The binder covers a helical surface of a histidine kinase from Aliidiomarina, where leucines, a methionine and tyrosines lie among polar and charged side chains. It is an antibody Fv, numbered sequentially along each chain.

Target: MNSRNNQAIDWDLINQYRTLLGHDGLNDSIAMLQRVMPDYVVELKAAVVARDERTTRSQAHKIKGSCRSLGLMRVGEVMAWLEKEQWQWQEVDETVAAWPAQFEQDSALLTQG

Starting design: VH: EVQLQESGPSLVKPSQTLSLTCSVTGDFVDFILISWIRKFPGNKLEYMGYISFSGRKYYHPSLKSRISITRDTSKNQYYLQLNSVTTEDTATYYCARLFLVYWGQGTSVTVSS VL: DIVLTQSPATLSVTPGDSVSLSCRASQSVSKDFHWYQQKSHESPRLLIKYISILDSGIPSRFSGSGSGTDFTLSINSVETEDFGMYFCQQLGPGGATFGGGTKLEIK

Computed backbone of the complex, before any changes:
Amino acid sequence: MNSRNNQAIDWDLINQYRTLLGHDGLNDSIAMLQRVMPDYVVELKAAVVARDERTTRSQAHKIKGSCRSLGLMRVGEVMAWLEKEQWQWQEVDETVAAWPAQFEQDSALLTQG
Amino acid sequence: EVQLQESGPSLVKPSQTLSLTCSVTGDFVDFILISWIRKFPGNKLEYMGYISFSGRKYYHPSLKSRISITRDTSKNQYYLQLNSVTTEDTATYYCARLFLVYWGQGTSVTVSS
Amino acid sequence: DIVLTQSPATLSVTPGDSVSLSCRASQSVSKDFHWYQQKSHESPRLLIKYISILDSGIPSRFSGSGSGTDFTLSINSVETEDFGMYFCQQLGPGGATFGGGTKLEIK
């Protein structure tokens, strides 16, 4: 039933949104997420630069919830790791630097399909 | 964890407007589609409508002339208004999210003289 | 307008019995078809999503099957906590539609 793309994106959830909201309503929701995410990432990066663990984890939680609400499971899982797991700041630096490109790639899949 | 709590009057007179609030609390909640559902005394469930993340609304055709669903995103509150109520609107009213996966506790409303 | 008709309206059983609850749609529905349980004084709880997939935490004694217009919820060896109302639900462009429910009660 599931393809590799289902692991990055919860297509069952996206299809429910498409059914309920229509094509335009789904696209409006995706566009809204894409519009706010740069600001969320700026706040995350500021907390990481400051080595503020509590704020880093709380901002990761916010980004995780926003991603999962629109079925972006792969990029949401990265934020779940940042929120809940034991890590070193070097790992966080690398992860947060790479995350925006993966978000753009995965969110673009929502508009293609 | 995100929690949903319905609130409003338990008794409304016929011909008045029923106004209910769904308060969304807990973890961060930027991208929520809220549905309203009611359960009549005979255990029949009726889907009433929704408001999406971008403010798009849907109302069940049987209610379309009487219903309004709105929100205040700064308060994380979602509102149901049902005009010109009759005793047939006596029900338990629920808000729900994530396509009816998570439900509030419900609030019981009686319409009676 | 899609109508979901559940039968029977009431099903009286002894714990340990295996049962099937029926839901029939007035026209063919997609795989966006789900089952809910509602116990007295509780909110509805999702049991089975997309016809046959158990929601997280739902015991394996529950199963779902069907396609098109005919759908079945099965409970293998009913336990005392299973008594209550069961609703089928489909999602379409006009929002959600619920069946009238089946009450599962102790005999």

All structures and outcomes here are computed predictions, not measurements. Residues labelled heavy or light, and all edits, belong to the binder; the other residues are the target's.

With heavy D27Y and light G95A applied, predicted binding is reduced. Heavy Tyr27 keeps the aspartate's contact with His61 and adds Gly65, while light Ala95 loses a faint touch on Leu20. These small changes do not explain the decline, and the starting design remains the running best.

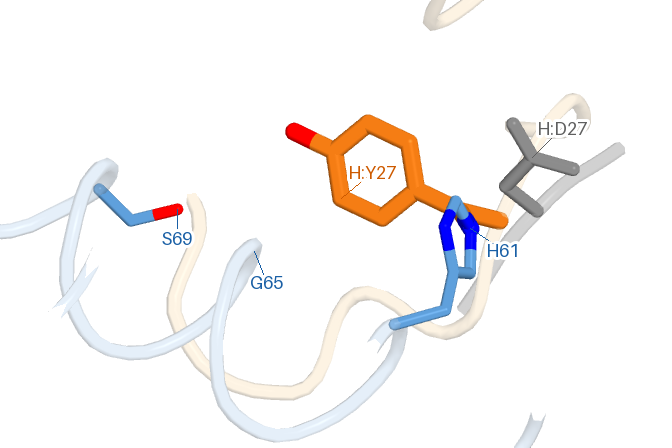
Heavy D27Y near His61, Gly65 and Ser69, with the old side chain gray, the new one orange and target residues blue. In every panel, a dashed line is a polar contact in that particular model; a bond that most other predictions lack is treated as absent in the text.

Heavy D27Q with heavy D30W gives a worse binder in the prediction. Heavy Gln27 leaves His61 to hydrogen-bond with Ser69 and the Gly65 backbone. Heavy Trp30 lies against Met32 but loses the aspartate's hydrogen bond to Tyr40, so the new contacts apparently fail to repay the old.

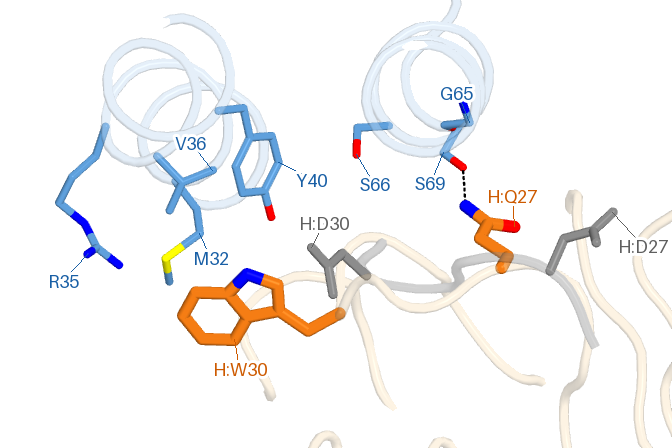
Heavy D30W and D27Q near Met32, Tyr40, Gly65 and Ser69.

Binding after heavy F53Y, heavy F99Y and light L91G is predicted to be far weaker, with no reliable pose. In the running best, heavy Phe53 meets Tyr17, Ser29 and Leu70, and heavy Phe99 meets Leu13, Gln16, Tyr17 and Leu20. Added hydroxyls may be costly in these largely nonpolar surroundings, and glycine removes the light-chain leucine that rests on Gln16.

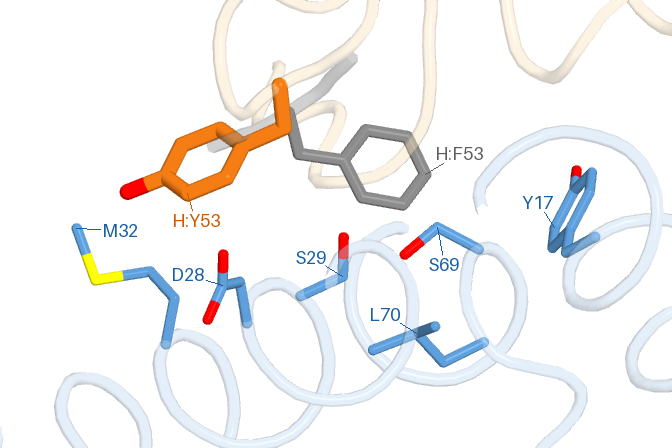
Heavy F53Y near Tyr17, Ser29 and Leu70.

Against the running best, the variant with heavy F31T, heavy S54Y and light Y50N loses heavily on predicted affinity and cannot be placed confidently. Threonine is probably too small to replace heavy Phe31 against Met32, Leu33, Val36, Tyr40 and Ser66. The variant also adds bulk beside Asp28 and removes the light-chain tyrosine that hydrogen-bonds to Gln16 and the Asp12 backbone, so the cause may be shared.

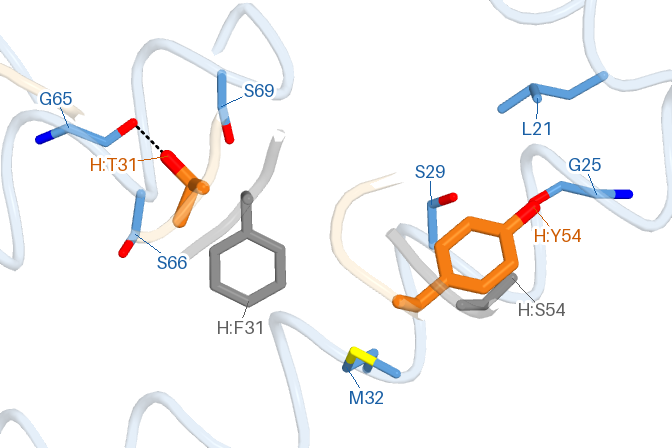
Heavy F31T and S54Y near Gly25, Ser29, Met32 and Ser66.

With heavy L98I, light Y50N and light G95Y applied, modelled binding is reduced. The shorter light Asn50 only grazes Asp12 and Gln16, and light Asp32 also loses its hydrogen bond to Gln16. Heavy Ile98 and light Tyr95 hardly engage the target. The eroded polar network probably outweighs new light-chain contacts with Leu20.

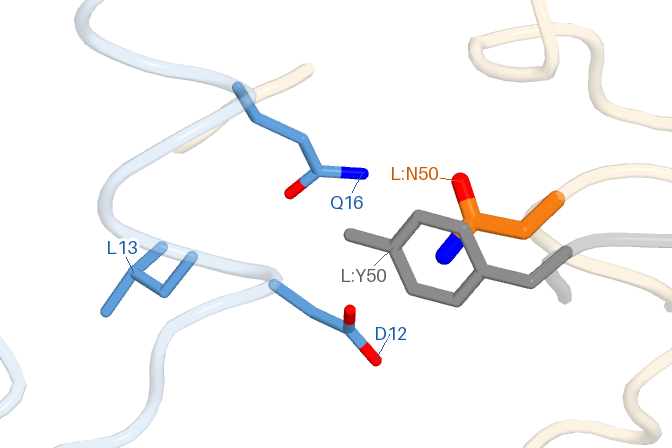
Light Y50N near Asp12, Leu13 and Gln16.

Heavy F53L with light L91I yields a much worse predicted binder, without a dependable pose. Both edits preserve hydrophobicity but alter shape, against Tyr17, Ser29 and Leu70 in the first case and Gln16 in the second. Either branching pattern could fit poorly.

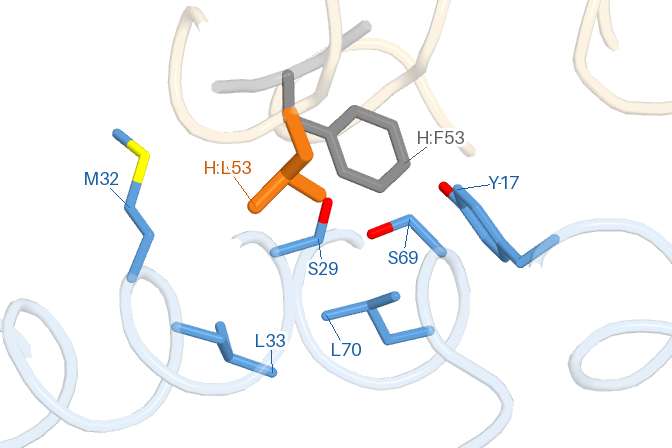
Heavy F53L near Tyr17, Ser29 and Leu70.

Binding after heavy F28L, L98I and F99Y is computed to be far weaker, and the pose is unresolved. The edits remove the ring lying on His61 and Lys62, reshape a residue that scarcely reaches Leu13, and again introduce a hydroxyl near Tyr17 and Leu20. Their effects cannot be separated.

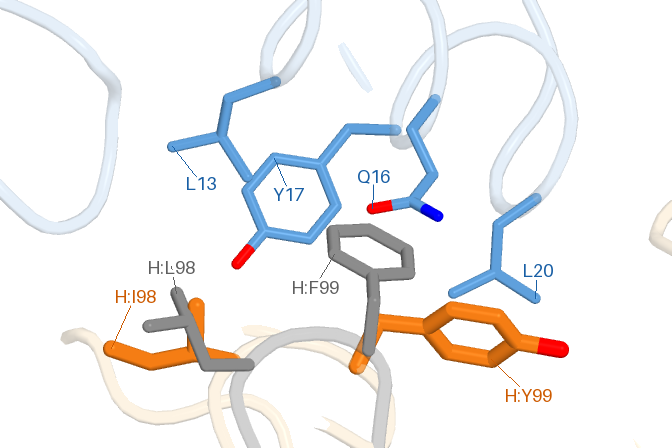
Heavy F99Y and L98I near Leu13, Gln16, Tyr17 and Leu20.

The variant with heavy F31Q, L98I and F99Y falls far behind the running best on predicted affinity, again without a trustworthy pose. Glutamine's amide seems ill suited to the hydrophobic patch of Met32, Leu33 and Val36, but the other two edits also featured in the preceding loss.

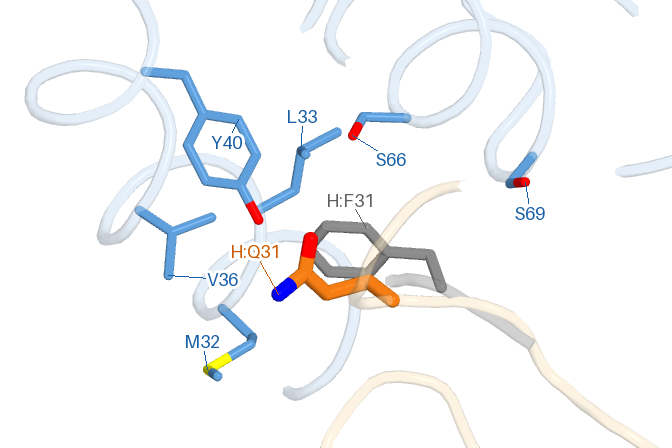
Heavy F31Q near Met32, Leu33, Val36 and Tyr40.

With heavy D27N, heavy R56K and light L91I applied, predicted binding is sharply reduced. Heavy Asn27 stays on His61, heavy Lys56 trades contact with Gly25 for a hydrogen bond to the Leu21 backbone, and light Ile91 adds Leu20, which heavy Leu33 releases. The contacts do not account for so large a drop.

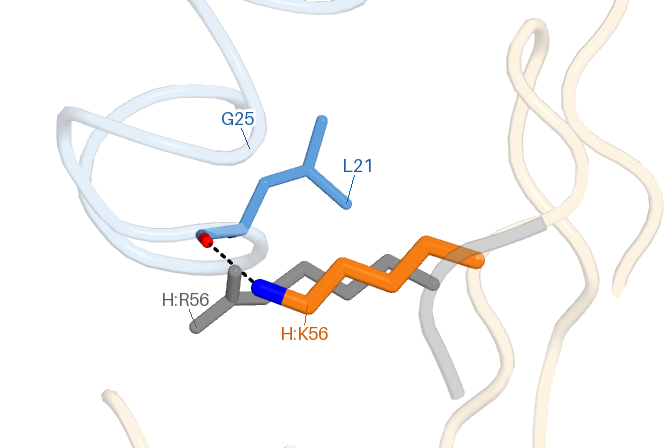
Heavy R56K near Leu21 and Gly25.

Heavy L98F, light D32L and light G92S together make a better predicted binder, which becomes the running best. Where leucine merely brushed Leu13, heavy Phe98 packs against Gln16, Tyr17 and Leu20. Light Leu32 gives up the aspartate's hydrogen bond to Gln16 but covers Gln16 and Thr19, while light His34 supplies a replacement bond. Light Ser92 only skims Thr19. Fuller packing along this helix plausibly explains the gain, though no edit is isolated.

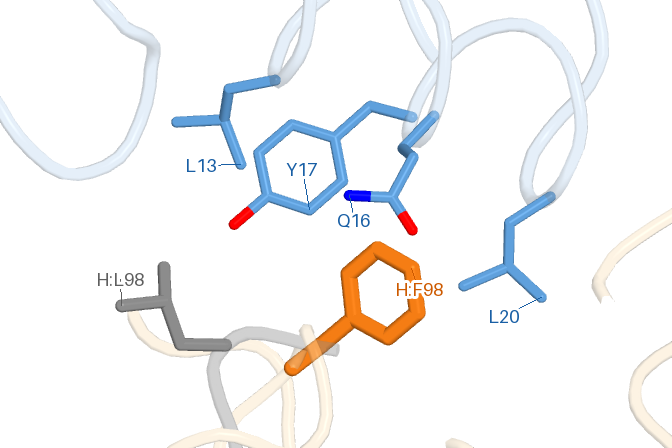
Heavy L98F near Leu13, Gln16, Tyr17 and Leu20.

Binding after heavy S54T and light K31N is predicted to be stronger, and both edits are carried forward. Heavy Thr54 keeps Asp28 and reaches Met32, presumably through its extra methyl group. Light Asn31 retains only a glancing contact with Asp12, so the lysine's salt bridge appears dispensable.

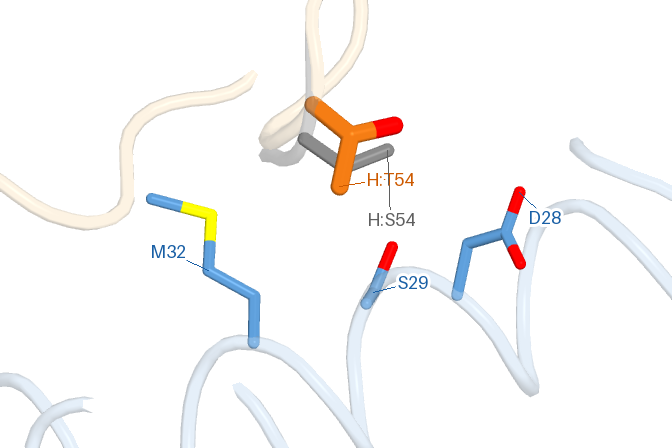
Heavy S54T near Asp28, Ser29 and Met32.

Against the running best, the variant with heavy Y50D, heavy F53G and light L91V loses by a wide margin on predicted affinity and has no credible pose. Aspartate puts a charge where heavy Tyr50 covered Leu20 and Leu21 and hydrogen-bonded to the Leu20 backbone. Glycine and valine withdraw bulk from around Tyr17 and Leu20, probably leaving this hydrophobic surface poorly covered.

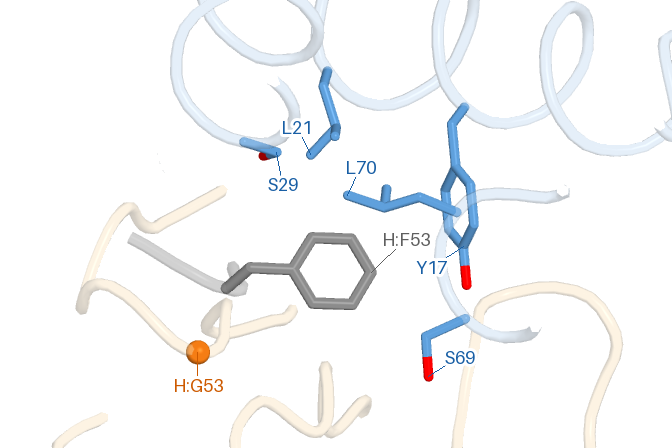
Heavy F53G near Tyr17, Leu21, Ser29 and Leu70, with the variant laid onto the earlier design's pose.

With heavy F28Y, I32W and F53M applied, computed binding is enhanced, giving a new running best. Heavy Tyr28 settles on His61 and Lys62, leaving Gly65 and Ser66, while heavy Trp32, like the isoleucine, makes no persistent target contact. Heavy Met53 keeps Tyr17 and Ser29 but releases Leu21 and Leu70; its flexible chain may fit where tyrosine and leucine might not. Heavy Arg97 gains a hydrogen bond to Ser69, so the benefit could be partly indirect.

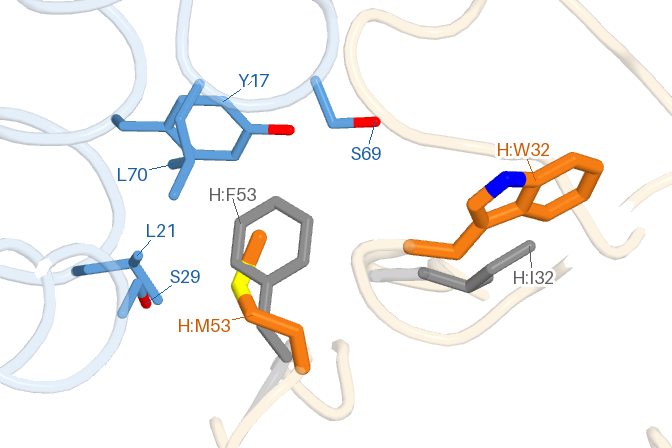
Heavy F53M and I32W near Tyr17, Ser29, Ser69 and Leu70.

Heavy F98H with light G94F brings essentially no change in predicted binding, and neither is kept. Heavy His98 exchanges the phenylalanine's packing for a hydrogen bond to Tyr17 and contact with Ser69. Heavy Phe99 regains Leu20, but heavy Arg97 loses its bond to Ser69, and the changes seem to cancel. Light position 94 stays clear of the target.

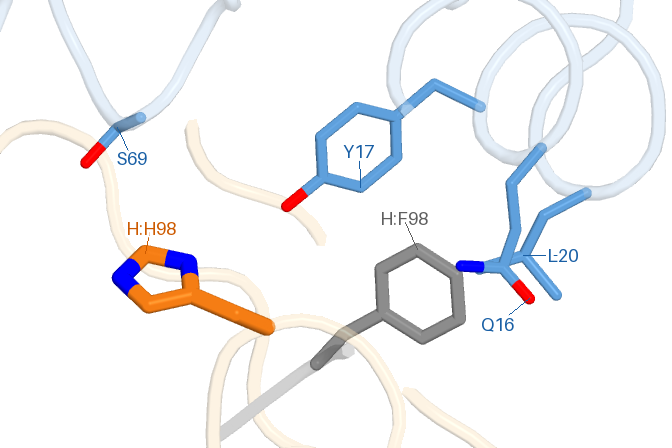
Heavy F98H near Gln16, Tyr17, Leu20 and Ser69.

Binding after heavy Y28R and S52I is expected to be far weaker. Heavy Arg28 scarcely meets His61 and Lys62, perhaps repelled by the lysine. Heavy Ile52 packs against Leu21, which the serine only grazed, but the pose shifts and heavy Phe31 loses Met32, Leu33 and Val36, a likely source of the decline.

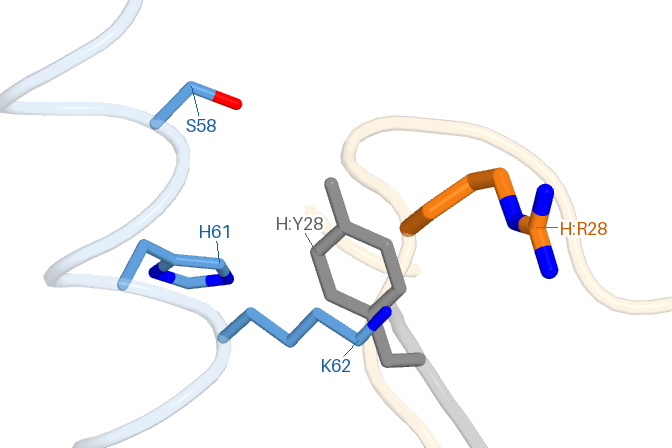
Heavy Y28R near Ser58, His61 and Lys62.

The best design overall carries heavy F28Y, I32W, F53M, S54T and L98F with light K31N, D32L and G92S. It is predicted to bind far better than the start, with a confidently modelled interface.

Final design: VH: EVQLQESGPSLVKPSQTLSLTCSVTGDYVDFWLISWIRKFPGNKLEYMGYISMTGRKYYHPSLKSRISITRDTSKNQYYLQLNSVTTEDTATYYCARFFLVYWGQGTSVTVSS VL: DIVLTQSPATLSVTPGDSVSLSCRASQSVSNLFHWYQQKSHESPRLLIKYISILDSGIPSRFSGSGSGTDFTLSINSVETEDFGMYFCQQLSPGGATFGGGTKLEIK

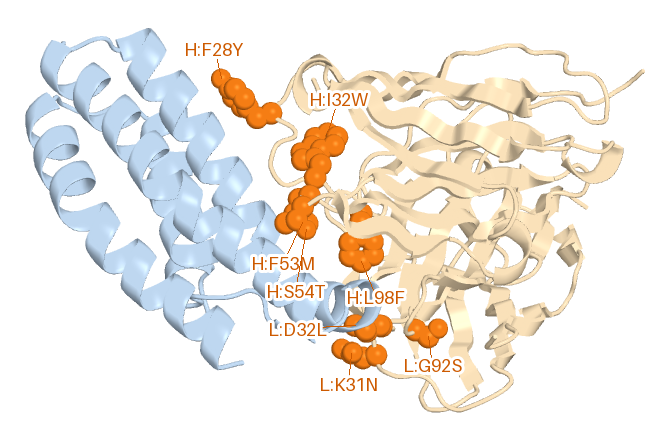
The final complex, with the target pale blue, the binder pale orange and side chains that differ from the start as orange spheres.

The predictions favor close packing over the target's hydrophobic patches, although the edits always come in groups. Heavy Phe31 covers Met32, Leu33 and Val36, while heavy Leu33, heavy Tyr50 and light Leu91 gather around Leu20. Beside Tyr17, the preferred side chains are methionine or phenylalanine at heavy 53 and a ring at heavy 98. An aromatic at heavy 28 suits His61 and Lys62, threonine at heavy 54 reaches Met32, and leucine at light 32 covers Gln16 and Thr19. The favored polar partners are heavy Asp27 for His61, heavy Asp30 for Tyr40, heavy Arg56 for Asp28, and light His34 and Tyr50 for Gln16. The predictions argue against small or polar replacements at heavy 31, tyrosine at heavy 99, shortening either Tyr50, reshaping light Leu91, and pairing arginine at heavy 28 with added bulk at heavy 52.